Sequence variants of a minibinder against ribosome-binding factor A

The starting design is a 69-residue minibinder that rests two helices against ribosome-binding factor A from Gammaproteobacteria.

Target sequence: MAKEYSRTQRIGDQMQRELALLIPREVKDPRLGFITITAVDVSRDIGHAKVFITLMGDFDDEKLALNLEILNDAAGYLRMLLGKSMKLRSVPQLHFHYDASVRRGAELSALIERAVAEDRRHDQGEE

Starting design: QLAANPGSATPEQIESLARSMAQHALFHRRRGLPNPFDLQAPLEAERFFSPEEREDLARRYERALRELQ

Binder helix 1 lies across target Met56, reaching Asp58 at one end and Ser101 and Val102 at the other. Helix 2 follows the target loop and strand from Leu32 to Ile37 and meets the helix bearing Pro24. All structures here are predicted, and every outcome is computed from their interfaces rather than measured. Mutations refer to the binder, and each step is compared with the parent sequence, the best design up to that point.

Step 1, E44Q in helix 2, is predicted to bind more tightly. The glutamate only lies against target Phe34, whereas glutamine also reaches Ile35 and takes over a hydrogen bond to its backbone from binder Gln40. A neutral amide, able to donate as well as accept hydrogen bonds, probably suits this strand edge. E44Q is carried forward.

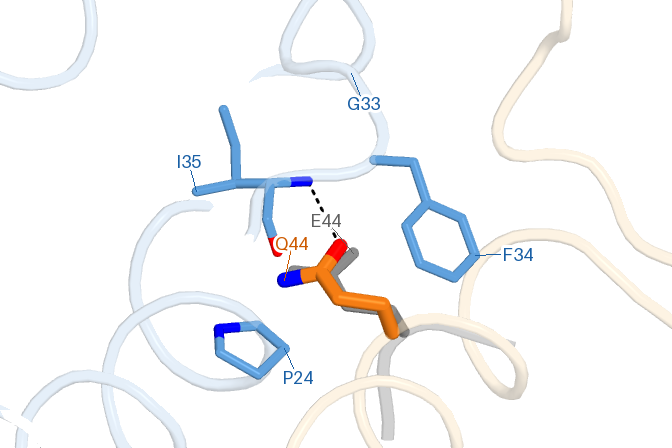
E44Q, with the old side chain gray, the new one orange, and target Pro24, Gly33, Phe34 and Ile35 blue. Throughout, dashed lines are the polar contacts of just the one model drawn; the text goes by what most predictions agree on, which may be fewer bonds.

Step 2, F27Y in helix 1, leaves predicted affinity about the same. The ring stays against target Ser101 and Val102, and an added hydrogen bond to Ser101 brings no evident benefit. Phenylalanine is retained.

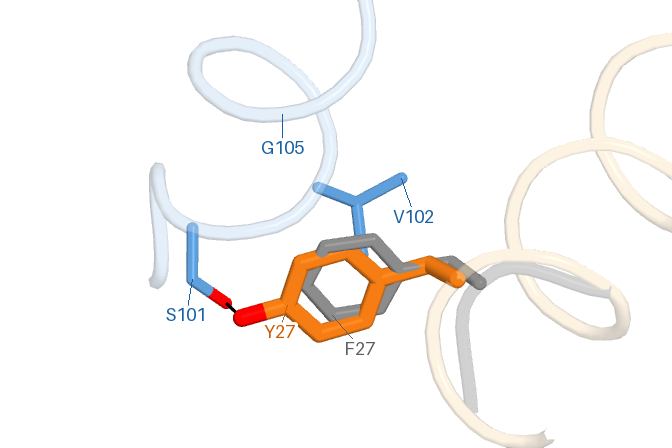
F27Y with target Ser101, Val102 and Gly105.

In step 3, L2Q in the N-terminal loop ranks worse and is dropped. Leucine merely grazes target Lys63, and glutamine finds no lasting partner. Binder Arg47 loses its hydrogen bonds to target Leu32 and Gly33, a change the local contacts do not explain.

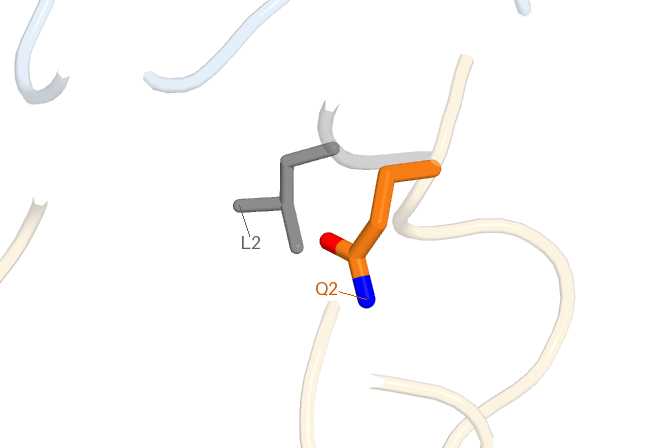
L2Q, with no target residue near enough to draw.

Step 4, R47G in helix 2, is strongly disfavored by the calculation. The parent's arginine touches target Pro24 and hydrogen-bonds to the backbone of Leu32 and Gly33, while the variant cannot be placed reliably. Glycine removes that side chain and may also loosen the helix.

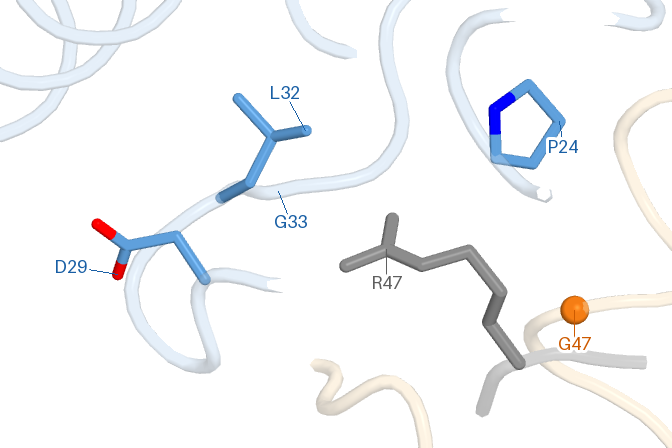
R47G with target Pro24, Asp29, Leu32 and Gly33.

Step 5, Q40V/A45F in helix 2, ranks about level with the parent sequence and is not kept. Binder position 40 gives up target Ala20, Thr36 and a backbone hydrogen bond to Ile37, and both new side chains settle against target Phe34. The added nonpolar contact may offset the losses.

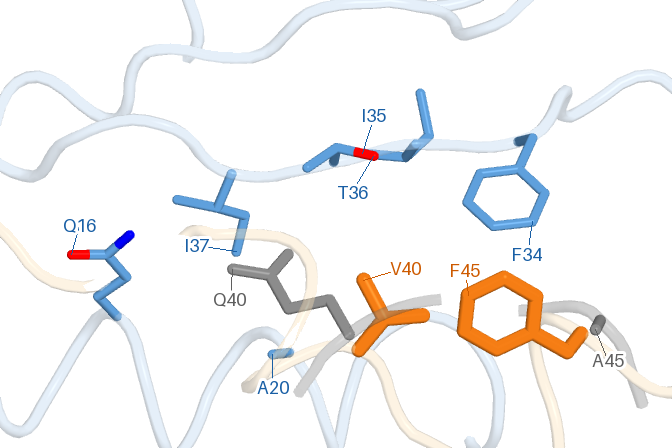
Q40V/A45F with target Gln16, Ala20, Phe34, Ile35, Thr36 and Ile37.

Predicted affinity falls with Q44Y in step 6. Tyrosine preserves the glutamine's contacts and adds target Pro24, but binder Arg47 leaves that proline, and binder Gln40 shifts its hydrogen bond from target Ile37 to Thr36. The bulky ring may displace its neighbors, and glutamine stays.

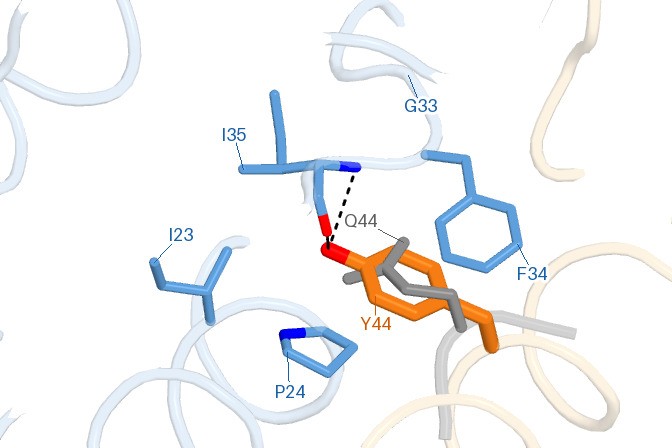
Q44Y with target Ile23, Pro24, Gly33, Phe34 and Ile35.

Step 7, L2Y, makes no clear difference to the ranking. A glancing contact with target Lys63 gives way to similarly faint ones with Met56, Gly57 and Asp58. The parent keeps leucine.

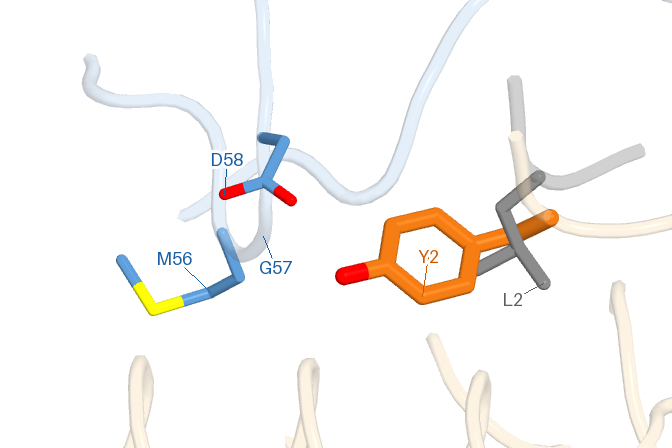
L2Y with target Met56, Gly57 and Asp58.

Step 8, S20I in helix 1, is predicted to bind far more weakly. Serine sits close against target Gly57 and hydrogen-bonds to its backbone. The variant yields no dependable binding arrangement, plausibly because isoleucine lacks the hydroxyl and is too large for the space.

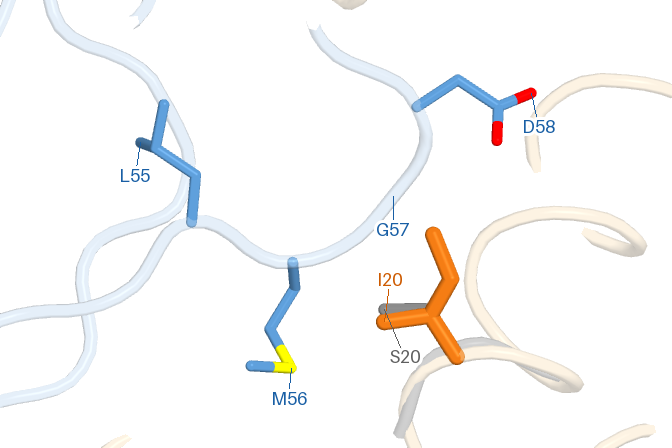
S20I laid onto the earlier design's pose, with target Leu55, Met56, Gly57 and Asp58.

R47S ranks worse in step 9. Serine makes no persistent contact, apparently being too short to reach the backbone of target Leu32 and Gly33. Together with the glycine result, this suggests that arginine's long hydrogen-bonding side chain matters.

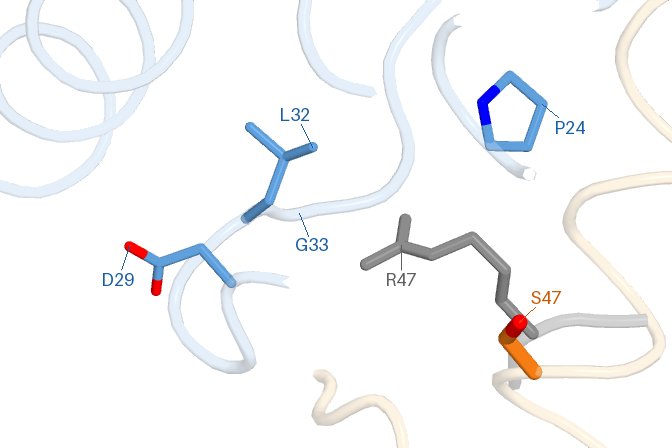
R47S with target Pro24, Asp29, Leu32 and Gly33.

The calculation disfavors F27V in step 10. Valine holds on to target Val102 but loses Ser101. Since phenylalanine and tyrosine both span these residues and rank alike, the breadth of an aromatic ring seems useful here.

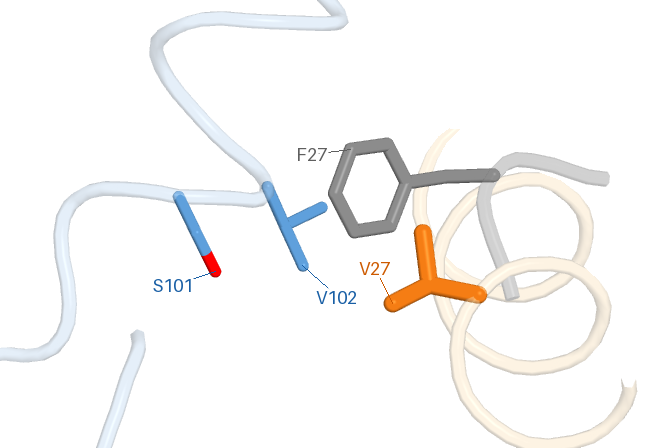
F27V with target Ser101 and Val102.

With F48V in helix 2, step 11, predicted affinity falls. Phenylalanine covers target Gly33 and Phe34, whereas valine only brushes Phe34, probably leaving this loop poorly covered. The parent sequence still carries E44Q alone.

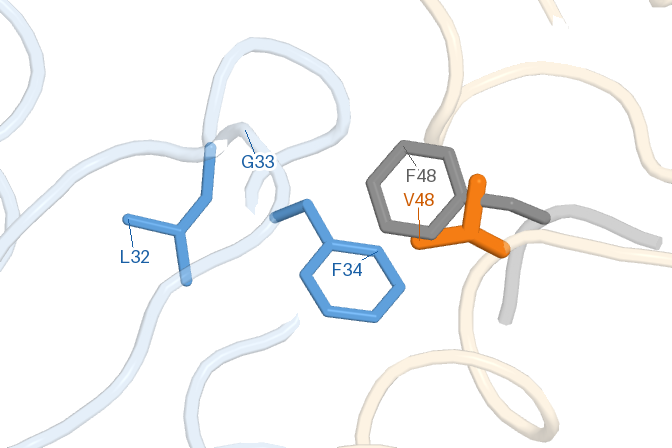
F48V with target Leu32, Gly33 and Phe34.

Step 12, L17V in helix 1, is favored by the calculation and joins the parent sequence. Both side chains contact target Phe34 and Met56. Elsewhere, binder Ser16 gains a hydrogen bond to the target Asp58 backbone and binder Leu39 meets target Arg17, but these contacts also appear in disfavored variants, so the cause is unclear.

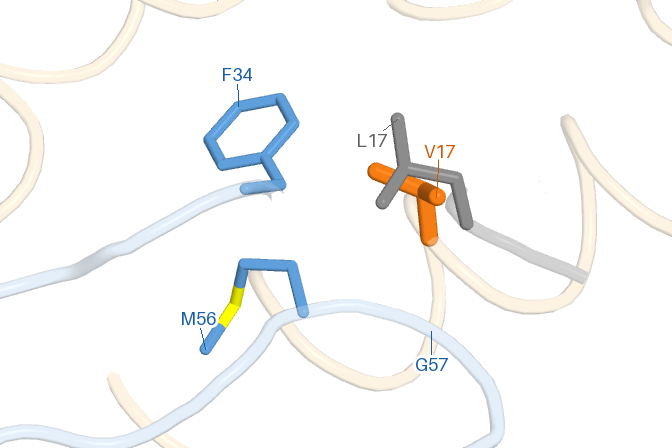
L17V with target Phe34, Met56 and Gly57.

In step 13, F37L/Q44M in helix 2, predicted affinity rises sharply. Leucine keeps the phenylalanine's contacts with target Thr36 and Met56. Methionine forfeits the hydrogen bond to target Ile35 but lies across Pro24, Phe34 and Ile35, a nonpolar patch that may suit its flexible chain. Binder Arg47 exchanges its hydrogen bond to target Leu32 for bonds to the backbone of Pro24 and Val27. Both mutations are carried forward, and neither can be credited alone.

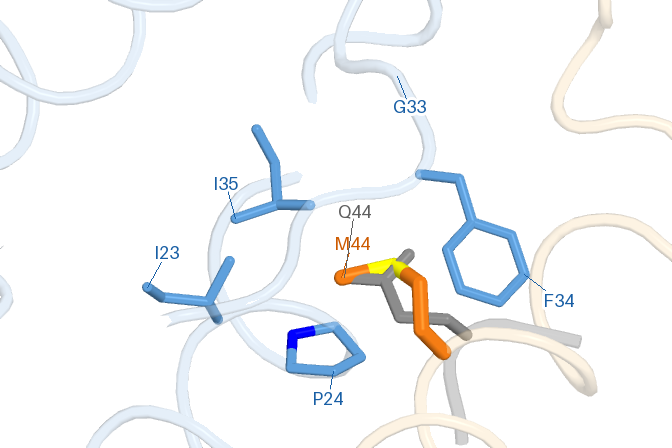
Q44M with target Ile23, Pro24, Gly33, Phe34 and Ile35.

Step 14, V17F/H24L in helix 1, ranks about the same and is not adopted. Phenylalanine adds target Gly57 to the valine's contacts, while leucine trades target Thr54 for Thr36 and keeps Met56 and Val102. Binder Leu37 loses touch with target Met56, so gains and losses may cancel.

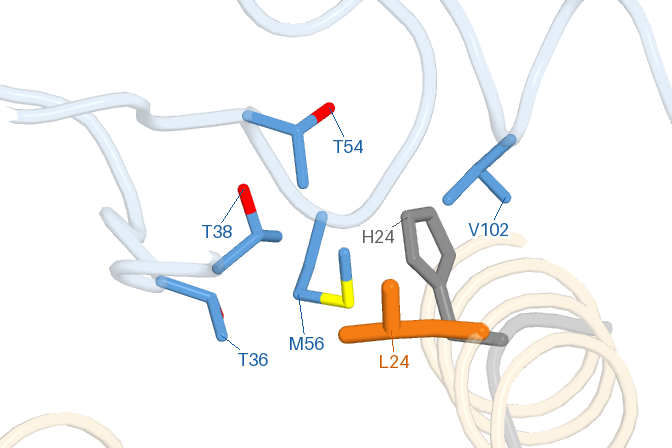
H24L with target Thr36, Thr38, Thr54, Met56 and Val102.

Predicted affinity is essentially unchanged by H24F in step 15. The new ring retains target Thr54, Met56 and Val102 and adds Thr36 and Thr38, while binder Pro36 leaves target Thr36. Histidine stays, although its polarity appears dispensable.

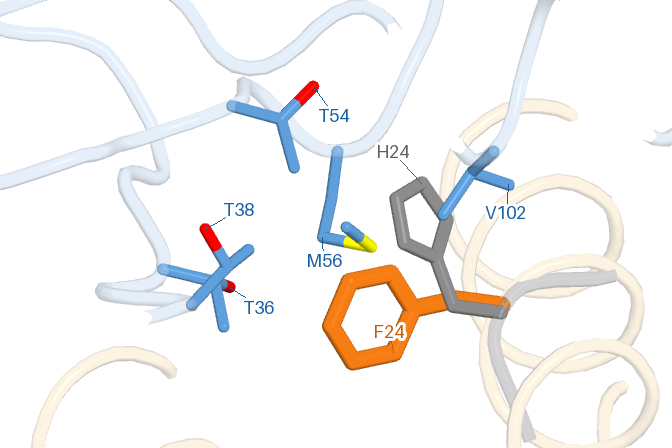
H24F with target Thr36, Thr38, Thr54, Met56 and Val102.

Step 16, V17R/L37S, ranks far worse. In the parent, both side chains touch target Met56, with valine also on Phe34 and leucine on Thr36. The variant has no trustworthy modelled complex. A charge and a small polar group probably suit this largely hydrophobic surface poorly, though their effects cannot be separated.

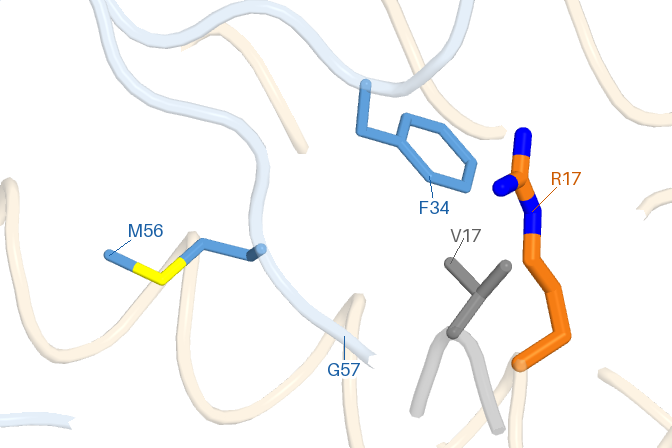
V17R with target Phe34, Met56 and Gly57.

Step 17, Q1K at the N terminus, is neutral in the calculation and is not kept. Glutamine scarcely reaches target Lys63 and lysine has no stable contact, so little seems at stake.

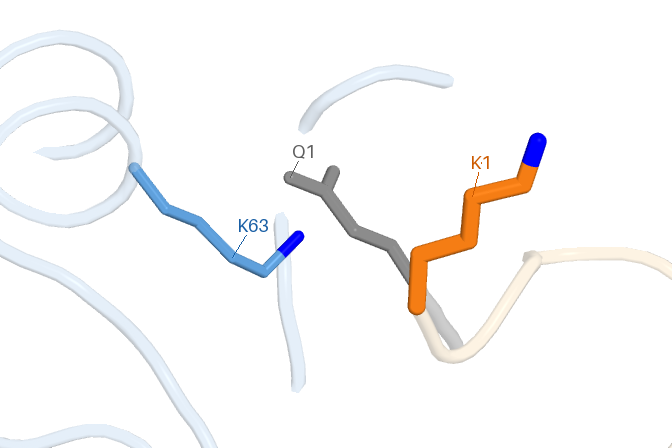
Q1K with target Lys63.

Step 18, Q23K in helix 1, ranks alongside the parent sequence, which is retained. Either side chain only skims target Val102, consistent with a position at the rim of the interface.

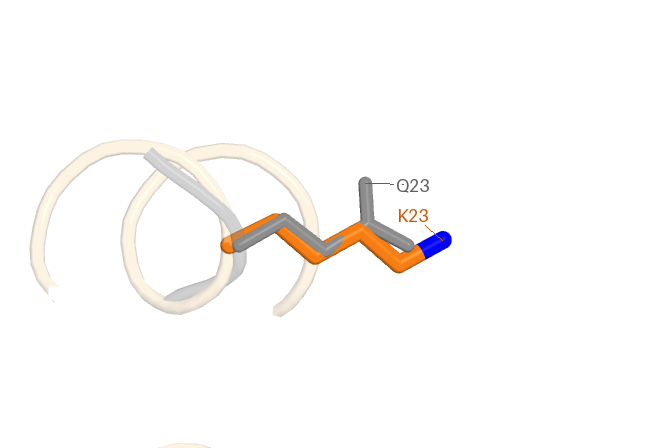
Q23K, with no target residue near enough to draw.

The best design overall is the step 13 variant, which differs from the start by L17V/F37L/E44M. It ranks far better than the starting design, and its interface is predicted with confidence.

Final design: QLAANPGSATPEQIESVARSMAQHALFHRRRGLPNPLDLQAPLMAERFFSPEEREDLARRYERALRELQ

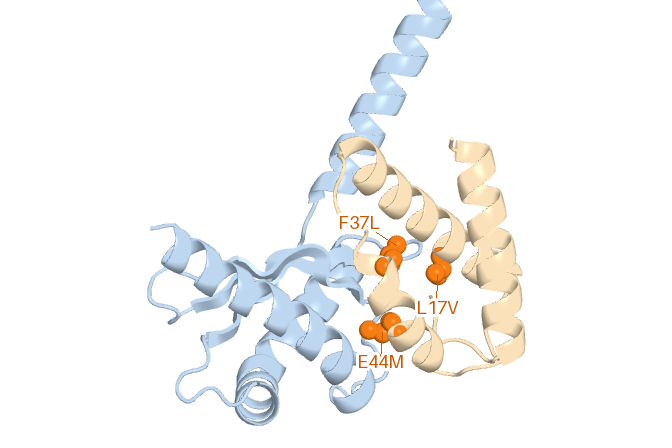
The final complex, with the target pale blue, the binder pale orange and the side chains that differ from the start as orange spheres.

Against this target, the predictions favor nonpolar coverage of Phe34 and Met56, flanked by hydrogen bonds to the target backbone. On the binder, the preferred combination is valine at 17, leucine at 37 and methionine at 44, with aromatic rings at 27, facing target Ser101 and Val102, and at 48, facing target Gly33 and Phe34. The favored polar anchors are binder Ser20, small enough to approach target Gly57, and binder Arg47, long enough to reach the target backbone around Val27 and Asp29.

The calculation disfavors shortening binder Arg47, placing a bulky branched residue at 20, reducing either aromatic ring to valine, using tyrosine at 44, or making 17 and 37 polar together. Binder positions 1, 23 and 24 tolerate the substitutions tried, and position 2 accepts tyrosine but not glutamine. An extra hydrogen bond or contact does not by itself raise predicted affinity.